A nanobody against a DUF3710 domain-containing protein from Corynebacterium: substitutions at the interface

The target is a DUF3710 domain-containing protein from Corynebacterium, and the binder is a nanobody of 125 residues. Both chains are numbered sequentially from their first residue, so the nanobody positions do not follow an antibody numbering scheme.

Target sequence: MWPFGKKSDEDKQDIQPEDTTAAEVTTEADAEEDAVPADAREAMMGPFDSHDVDVDELNFSDFASGFVDLGSMHIPLPHEAQVQVEMGETGPKLVHFVTEAGRITPVAFAAPTSGGLWDEVKNEIITGFQQDQLEVSVERGPWGDEIVGVAPNAVMRVIAAEGPRWMMRLVVAGPAETAAQLHKTAHGILARTVVTRSDSPIPAGQSLPVVLPAPMVESLKEAIQAREAELAQQNNPEAGNSAE

Starting nanobody sequence: DVQLVESGGGLVQPGGSLRLSCAASGRTFNIIAMGWFRQAPGKEREFVVAIPRSSSPDDAVSLEGRFTISRDNAKNTVYLQINSLRPEDTAVYYCASATLSVNFDTRILTISLYWGQGTLVTVSS

Structure prediction before any mutation:
């Protein structure tokens, strides 16, 4: 899967409805999957649990240029998006999807099997937004309540979806004039994300581990080596090559 | 930062084969993957195949058997071998690279996509 895989399915792709129905999205008897005329392909609702889908069989090429595999999250990279990773001292801390409309920050959390984590967390988010002097409102989305905070030059939105022992959260932030497009993109990402929750004992409310894909790790090592060689050359230009 | 130049497109009969090339230049140290996309008339651009930089170099394999990506590291070039061509394969084929940029002051890694100009493949009987 691009950029970190080699998969191709040229015989069957171009059509999302079959992939959507292959995920076996459950609907109520009075539900009308065809009652959503805006985009029938969005009727297939992730985020998915990795036990329920095969990531190699998913084709979201109408929405995404590829996927970013972070271990606990397999996230579509929307067309025209850029990925930014904030590195902490022990590894990746946060991953941002940056678009011209704004930024989307996905995090997966350990959650109790009984559910209810979003209800607890959303109240904390509302309080935090109010303390930051944002105008707070709550909107109903496809996965439940979405928390909206409005500042003079920005709109923030928090979207969450719960699955087996996990909760997927998106923080959406951007200018007011592009907020609607960013919101649509965030829904597209969430609907196509796969979450992997291992059996590791992680307390509810803590983020699931994130790991960099191997190609990124190898390129990062080379960038560090090149930087070290440049710094050594600046300190001793007569040496020519100070690194081994 | 990275420039990509595709070549090898053209007119071919059904059942034929083509080999597309994509030469990368510029800051090629930063490349973490290269791949091929295609866009048929009136369709969205779609993913075909890719090869990660540090994965095994013997992994130049298409999951469908008709499309195979391979790499020549000495030339900074990737190839797309397309066999058993069908009229449905008619498209502009784009080479893409994913690159990693590191800001050591902020500890932010940035992954960006770069695209070539495309090369047209026409399959007609």
């Amino acid at each position: 899967m691009w950029p970190f895989g080699k998969k191709s399915d040229e015989d069957k792709q171009d059509i999302q409805p079959e992939d959507t129905t292959a995920a076996e999205v459950t609907t109520e008897a009075d539900a009308e999957e065809d009652a959503v005329p805006a985009d029938a392909r969005e009727a297939m609702m992730g985020p998915f649990d990795s036990h329920d889908v095969d990531v190699d069989e998913l084709n979201f090429s109408d929405f995404a240029s590829g996927f970013v595999d972070l271990g606990s999250m397999h996230i579509p990279l929307p067309h025209e998006a850029q990925v930014q990773v904030e590195m902490g001292e022990t590894g990746p801390k946060l991953v941002h999807f940056v678009t011209e409309a704004g930024r989307i920050t996905p995090v997966a959390f350990a959650a109790p099997t009984s559910g209810g984590l979003w209800d607890e967390v959303k109240n904390e988010i509302i309080t935090g937004f109010q303390q930051d002097q944002l105008e707070v409102s709550v909107e109903r989305g496809p996965w439940g309540d979405e928390i909206v905070g409005v500042a003079p030059n920005a709109v923030m939105r928090v979207i969450a979806a719960e699955g087996p022992r996990w909760m997927m959260r998106l923080v959406v932030a951007g200018p007011a004039e592009t907020a609607a497009q960013l919101h649509k993109t965030a829904h597209g990402i969430l609907a196509r994300t796969v979450v992997t929750r291992s059996d590791s004992p992680i307390p509810a409310g803590q983020s699931l581990p994130v790991v960099l894909p191997a190609p990124m790790v190898e390129s990062l090592k080379e960038a560090i080596q090149a930087r070290e060689a440049e710094l050594a050359q600046q300190n001793n230009p007569e040496a020519g090559n100070s690194a081994e | 930062d990275v420039q990509l130049v595709e070549s090898g497109g053209g007119l071919v009969q059904p059942g034929g084969s083509l080999r597309l090339s994509c030469a990368a230049s510029g800051r090629t140290f930063n490349i973490i993957a290269m791949g091929w996309f295609r866009q048929a008339p009136g369709k969205e651009r779609e993913f075909v195949v890719a090869i990660p930089r540090s994965s095994s170099p013997d992994d130049a394999v298409s999951l469908e058997g008709r499309f195979t990506i391979s790499r020549d590291n000495a030339k900074n070039t990737v190839y797309l071998q397309i066999n058993s061509l069908r009229p449905e394969d008619t498209a502009v084929y784009y080479c893409a690279s994913a690159t990693l940029s590191v800001n050591f002051d902020t500890r932010i890694l940035t992954i960006s996509l770069y695209w070539g100009q495309g090369t047209l493949v026409t399959v007609s009987s």

The modelled site on the target has three parts. The first is the N-terminal stretch, where Trp2, Pro3 and Phe4 offer a greasy, partly aromatic surface and Lys6 adds a positive charge. The second is a strand running from Gln82 to Gly88, with an edge open to backbone pairing. The third is a helix on which Pro215, Met216, Ser219, Leu220, Ala223 and Ile224 form a largely nonpolar face, flanked by the charged Glu222 and Arg227. In the starting model, the nanobody's CDR3 lies along the strand, its backbone bonded to Val83, Val85 and Met87, while Leu100, Val102 and Phe104 cover the helix. CDR1 and CDR2 sit over the N-terminal stretch, and Arg53 forms a salt bridge with target Glu222. Every structure and every outcome below is computed, not measured: a model predicts the complex, and its scoring of the interface decides how each substitution is judged.

The first candidate carries two substitutions, Ile32Phe in CDR1 and Arg107Tyr in CDR3. It ranks level with the parent, which stays unchanged. Ile32 lies against target Phe4, Pro215 and Met216; Phe32 keeps the first two and exchanges Met216 for Pro3. At position 107 the backbone hydrogen bond to Met87 is present with either side chain. One nonpolar residue replaces another at position 32, which probably explains why little changes.

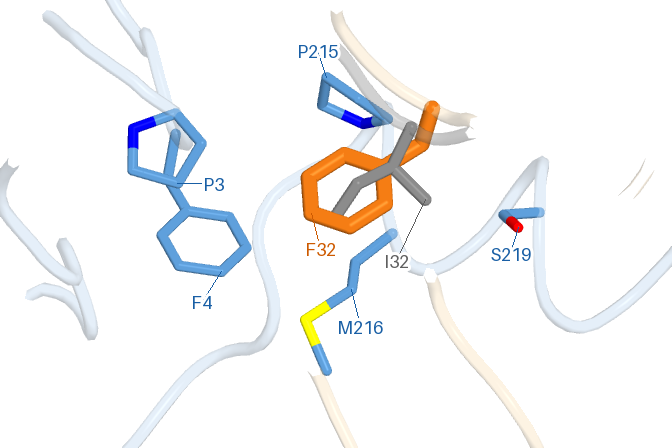
Ile32Phe in close-up, with the old side chain gray, the new one orange, and target residues Pro3, Phe4, Pro215, Met216 and Ser219 blue. Here and below, any dashes link polar atoms that lie close in one sampled model; only those that persist from model to model count as bonds in the text.

The next candidate combines Ala33Phe in CDR1 with Pro52Glu in CDR2. No real change in predicted affinity follows, and the parent is kept. Ala33 touches target Trp2 and Pro3, whereas Phe33 touches only Trp2. Pro52 rests on Gly5 and Lys6, and Glu52 moves its contact to Pro215. Around them, the framework residues Phe37 and Phe47 lose their contact with Trp2, while Leu109 gains one with Leu212. The larger aromatic ring at position 33 does not appear to bring more contact with this aromatic patch.

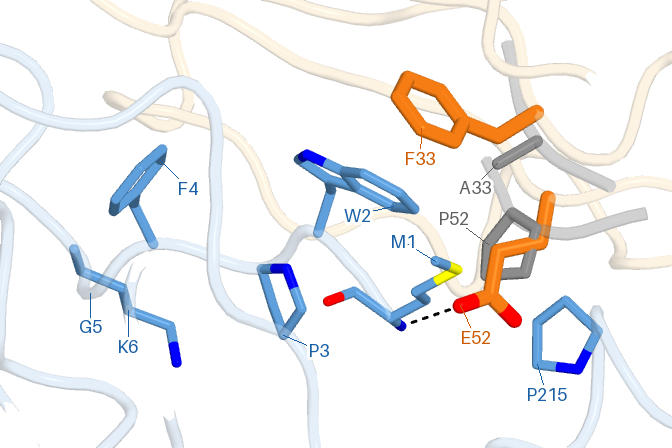
Ala33Phe and Pro52Glu in close-up, with target residues Met1, Trp2, Pro3, Phe4, Gly5, Lys6 and Pro215.

Ser54Lys in CDR2 and Arg107Gly in CDR3 are then tried together. This candidate, too, is predicted to bind about as well as the parent, which remains in place. Ser54 makes only marginal contact with the target's helix, while Lys54 forms a salt bridge with Glu222, the residue Arg53 already engages in the parent. Gly107 retains the backbone bond to Met87 despite having no side chain. The modelled pose moves slightly, and Ala33 and Pro52 lose contacts with Pro3 and Gly5. A second positive charge near one glutamate may simply add little.

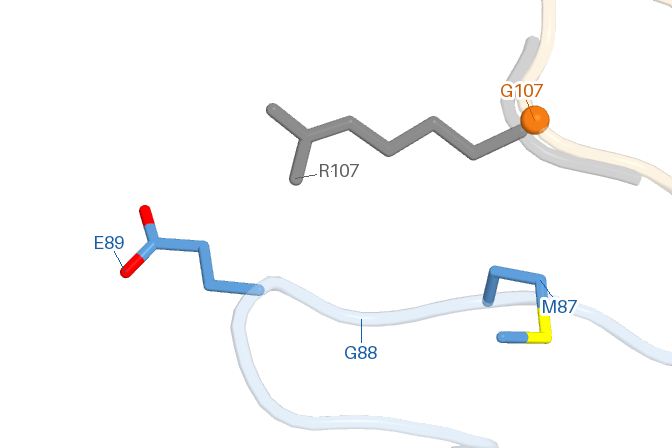
Arg107Gly in close-up, with target residues Met87, Gly88 and Glu89.

Another pair follows in CDR3, Ser97His and Arg107Val. It ranks worse than the parent and is set aside. Ser97 only grazes target Trp2, and His97 has no lasting contact at all. Val107 keeps the backbone bond to Met87 and also touches that residue's side chain. Elsewhere Ser54 gains a hydrogen bond to Glu218, and Pro52 loses Gly5 as the pose shifts. These contacts do not account for the loss, and the pair cannot be separated.

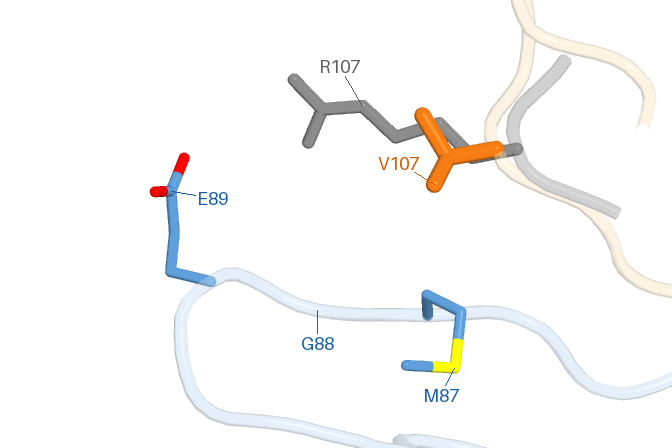
Arg107Val in close-up, with target residues Met87, Gly88 and Glu89.

Leu100Met, in CDR3, is tested alone. Here there is a predicted gain, and Leu100Met is carried forward into a new parent. Leu100 sits on Ser219 and Leu220 of the target's helix; Met100 holds both and adds Met216. The gain comes even though the pose shifts and Ile32, Ala33 and Phe37 each give up a contact. A likely reason is that methionine's longer nonpolar side chain covers more of this greasy helix face.

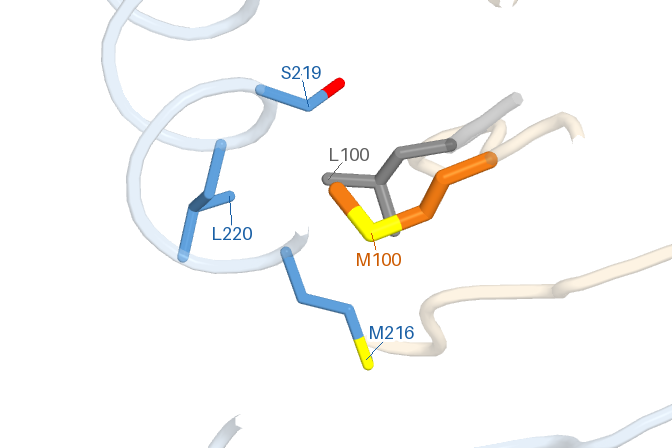
Leu100Met in close-up, with target residues Met216, Ser219 and Leu220.

On that parent, Phe104Ser and Arg107Met are introduced together in CDR3. The predicted loss is large, and neither substitution is kept. Phe104 covers Ala223, Ile224 and Arg227 on the target's helix, while Ser104 leaves only a hydrogen bond to Arg227. Met107 reproduces the contacts of Arg107 with Met87, both the backbone bond and the packing. The loss of a large aromatic side chain from a nonpolar surface is the more plausible cause, although the two changes were not tested apart.

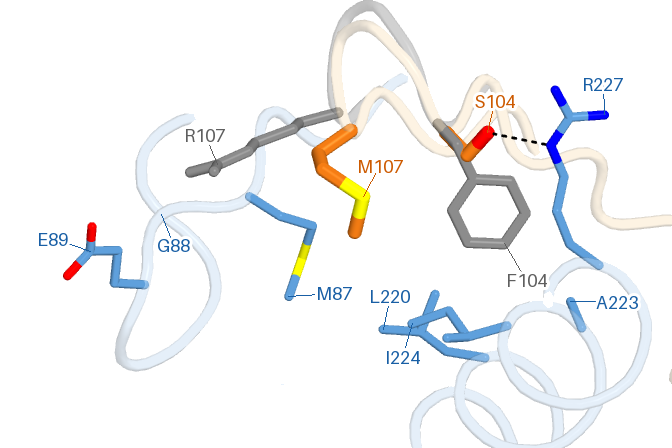
Phe104Ser and Arg107Met in close-up, with target residues Met87, Gly88, Glu89, Leu220, Ala223, Ile224 and Arg227.

Positions 33 and 52 are now revisited with Ala33Thr and Pro52Ile. The candidate ranks better, and both substitutions join the parent. Ala33 touches only Trp2 in this parent; Thr33 keeps that contact, and its side chain adds a hydrogen bond to the backbone of target Pro3. Pro52 has no lasting contact, whereas Ile52 rests against Pro215. Ala98 also gains Phe4. Both new side chains add contacts that suit their chemistry, one polar and one nonpolar, but how the gain divides between them is unknown.

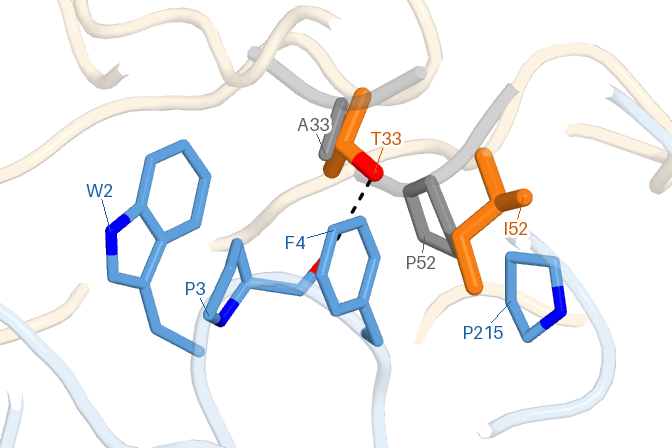
Ala33Thr and Pro52Ile in close-up, with target residues Trp2, Pro3, Phe4 and Pro215.

Ile111Leu and Leu113Ala, near the end of CDR3, come next as a pair. Predicted affinity increases again, and both substitutions are retained in the parent. Leu111 keeps the backbone bond to Val83 and the packing on Phe4 and Val83, but loses Met216. Leu113 touches Trp2, Pro3, Ser65 and Leu77, and Ala113 touches none of them. In return, Phe37 gains Ser65, Phe47 gains Met1 and Ile52 gains Phe4, while Ala98 loses Phe4. The swapped positions themselves lose contact, so the local picture does not explain the improvement; a better fit of the neighbors is only a possibility.

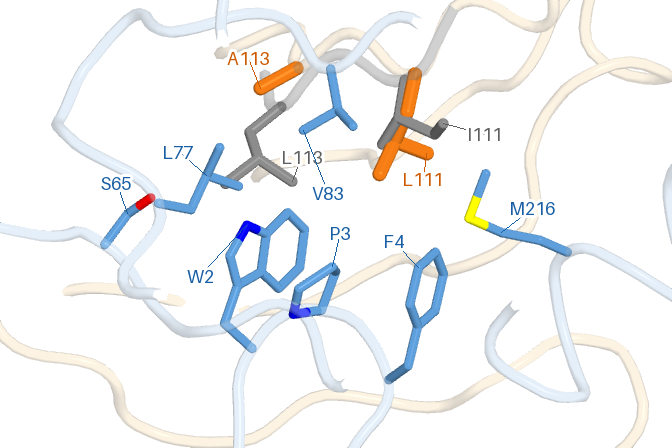
Ile111Leu and Leu113Ala in close-up, with target residues Trp2, Pro3, Phe4, Ser65, Leu77, Val83 and Met216.

Ala98Asp places a charge in CDR3 and is tested alone. It ranks far worse, and the parent keeps its alanine. Ala98 packs against target Trp2; Asp98 gives that up for a hydrogen bond to Ser65. The pose shifts, Thr33 loses both Trp2 and its bond to Pro3, and Ile32 loses Phe4, while framework residues find new contacts at Ser61 and Phe63. A negative charge is probably poorly suited to a spot that faces an aromatic, nonpolar surface.

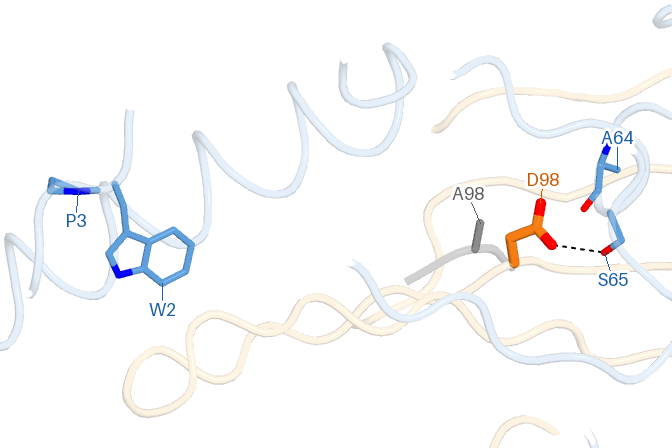
Ala98Asp in close-up, with target residues Trp2, Pro3, Ala64 and Ser65.

The following candidate joins Ser97Gly to Thr110Phe, both in CDR3. A large predicted loss results, and the parent stands. Gly97 grazes Trp2 just as Ser97 does. Phe110 keeps the contact of Thr110 with Gln84 and adds Gln82, and Arg53, Leu109 and Leu111 gain contacts as well. Against this, Phe37 loses Ser65, Ile52 loses Phe4 and Ala98 loses Trp2. The bulky ring may disturb the packing over the N-terminal stretch, but the paired glycine leaves that open.

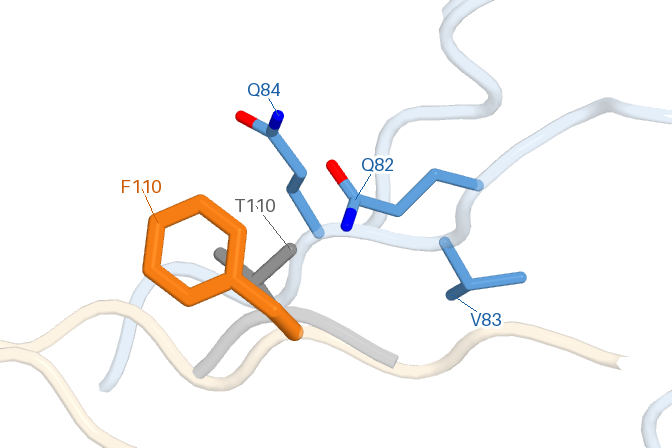
Thr110Phe in close-up, with target residues Gln82, Val83 and Gln84.

Ile32Met in CDR1 is paired with Ala96Phe in CDR3. This candidate is again far worse by prediction, and neither substitution is adopted. Met32 keeps Pro215, Met216 and Ser219 but loses Phe4. Ala96 packs on Trp2, while the much larger Phe96 finds no lasting contact. The pose shifts, and Thr33 and Phe37 also lose Trp2. A plausible reading is that position 96 has no room for a large ring, though the pair leaves the blame shared.

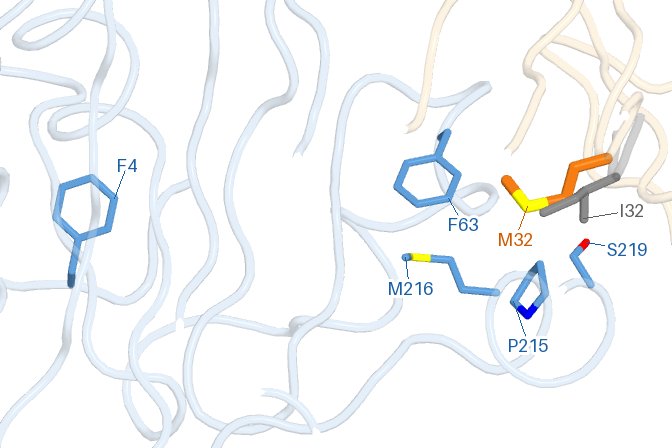
Ile32Met in close-up, with target residues Phe4, Phe63, Pro215, Met216 and Ser219.

Leu109Val is a single substitution in the middle of CDR3. Its predicted affinity decreases, and leucine stays. Leu109 packs on Val85, Met87 and Leu220, reaching both strand and helix; Val109 packs only on Met87, although the backbone bond to Val85 survives. The shorter side chain probably fills the space between strand and helix less well.

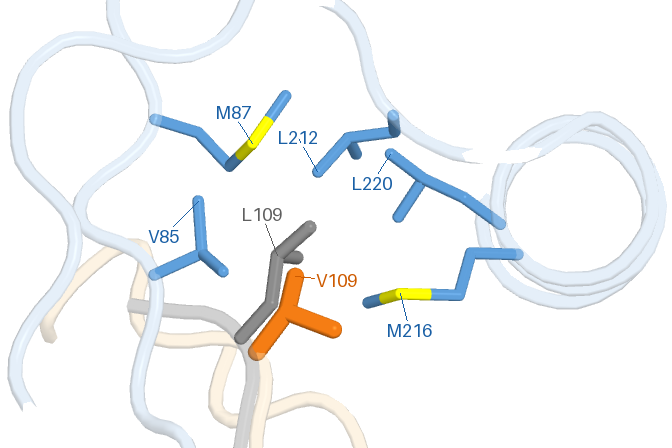
Leu109Val in close-up, with target residues Val85, Met87, Leu212, Met216 and Leu220.

Arg53Lys in CDR2 and Arg107Glu in CDR3 both alter charged positions. The result is a tie with the parent, which is left as it was. Lys53 preserves the salt bridge with target Glu222, as expected when one positive charge replaces another. Glu107 keeps the backbone bond to Met87 but loses the salt bridge that Arg107 makes with Glu89 in this parent. That bridge therefore seems to contribute little to the prediction.

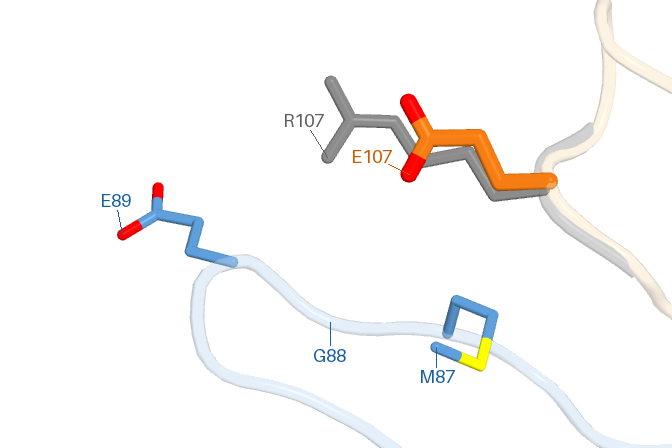
Arg107Glu in close-up, with target residues Met87, Gly88 and Glu89.

Ser97Asn and Val102Leu are combined in CDR3. The pair ranks worse and is not carried forward. Asn97, like Ser97, makes only slight contact with Trp2. Val102 packs on Leu220 and Ala223, and Leu102 keeps only Leu220. Ile32 loses Pro215 and Ser219, and Leu109 loses Val85, while Leu111 gains Met216. The larger side chain at position 102 may fit the helix less well, but Ser97Asn could also contribute.

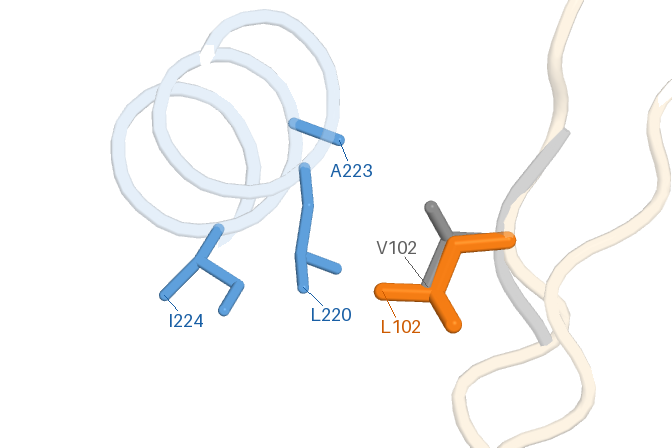
Val102Leu in close-up, with target residues Leu220, Ala223 and Ile224.

The best design is thus the parent carrying Ala33Thr, Pro52Ile, Leu100Met, Ile111Leu and Leu113Ala. It ranks far better than the starting nanobody, and its interface is predicted with confidence, though whether it binds in reality is unknown.

Best nanobody sequence: DVQLVESGGGLVQPGGSLRLSCAASGRTFNIITMGWFRQAPGKEREFVVAIIRSSSPDDAVSLEGRFTISRDNAKNTVYLQINSLRPEDTAVYYCASATMSVNFDTRILTLSAYWGQGTLVTVSS

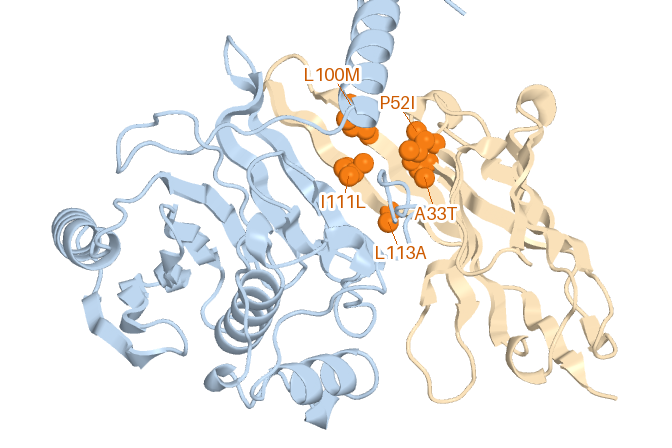
The whole complex of the best design, with the target pale blue, the nanobody pale orange, and the side chains that differ from the start shown as orange spheres.

Taken together, the predictions favor a binder that pairs its CDR3 backbone with the target's strand and covers the neighboring helix with nonpolar side chains. Methionine at position 100 and leucine at 109 have the clearest support, since each was compared alone. Phenylalanine at 104 also appears important, with the caution that its replacement came in a pair. Over Trp2 and Pro3, the predictions favor small residues at 96 and 98, and the charge at 98 is clearly disfavored. Threonine at 33 and isoleucine at 52 are favored as a pair, as are leucine at 111 and alanine at 113. A positive charge at 53 suits Glu222, and lysine seems to serve as well as arginine. Position 107 looks tolerant: its backbone bond to Met87 persists with every side chain tried, and tyrosine, glycine and glutamate all appear in candidates that tie with their parent. Phenylalanine at 110 and leucine at 102 are best avoided, more tentatively because each had a partner. Position 97 remains unresolved, as each of its substitutions came in a pair that ranked worse.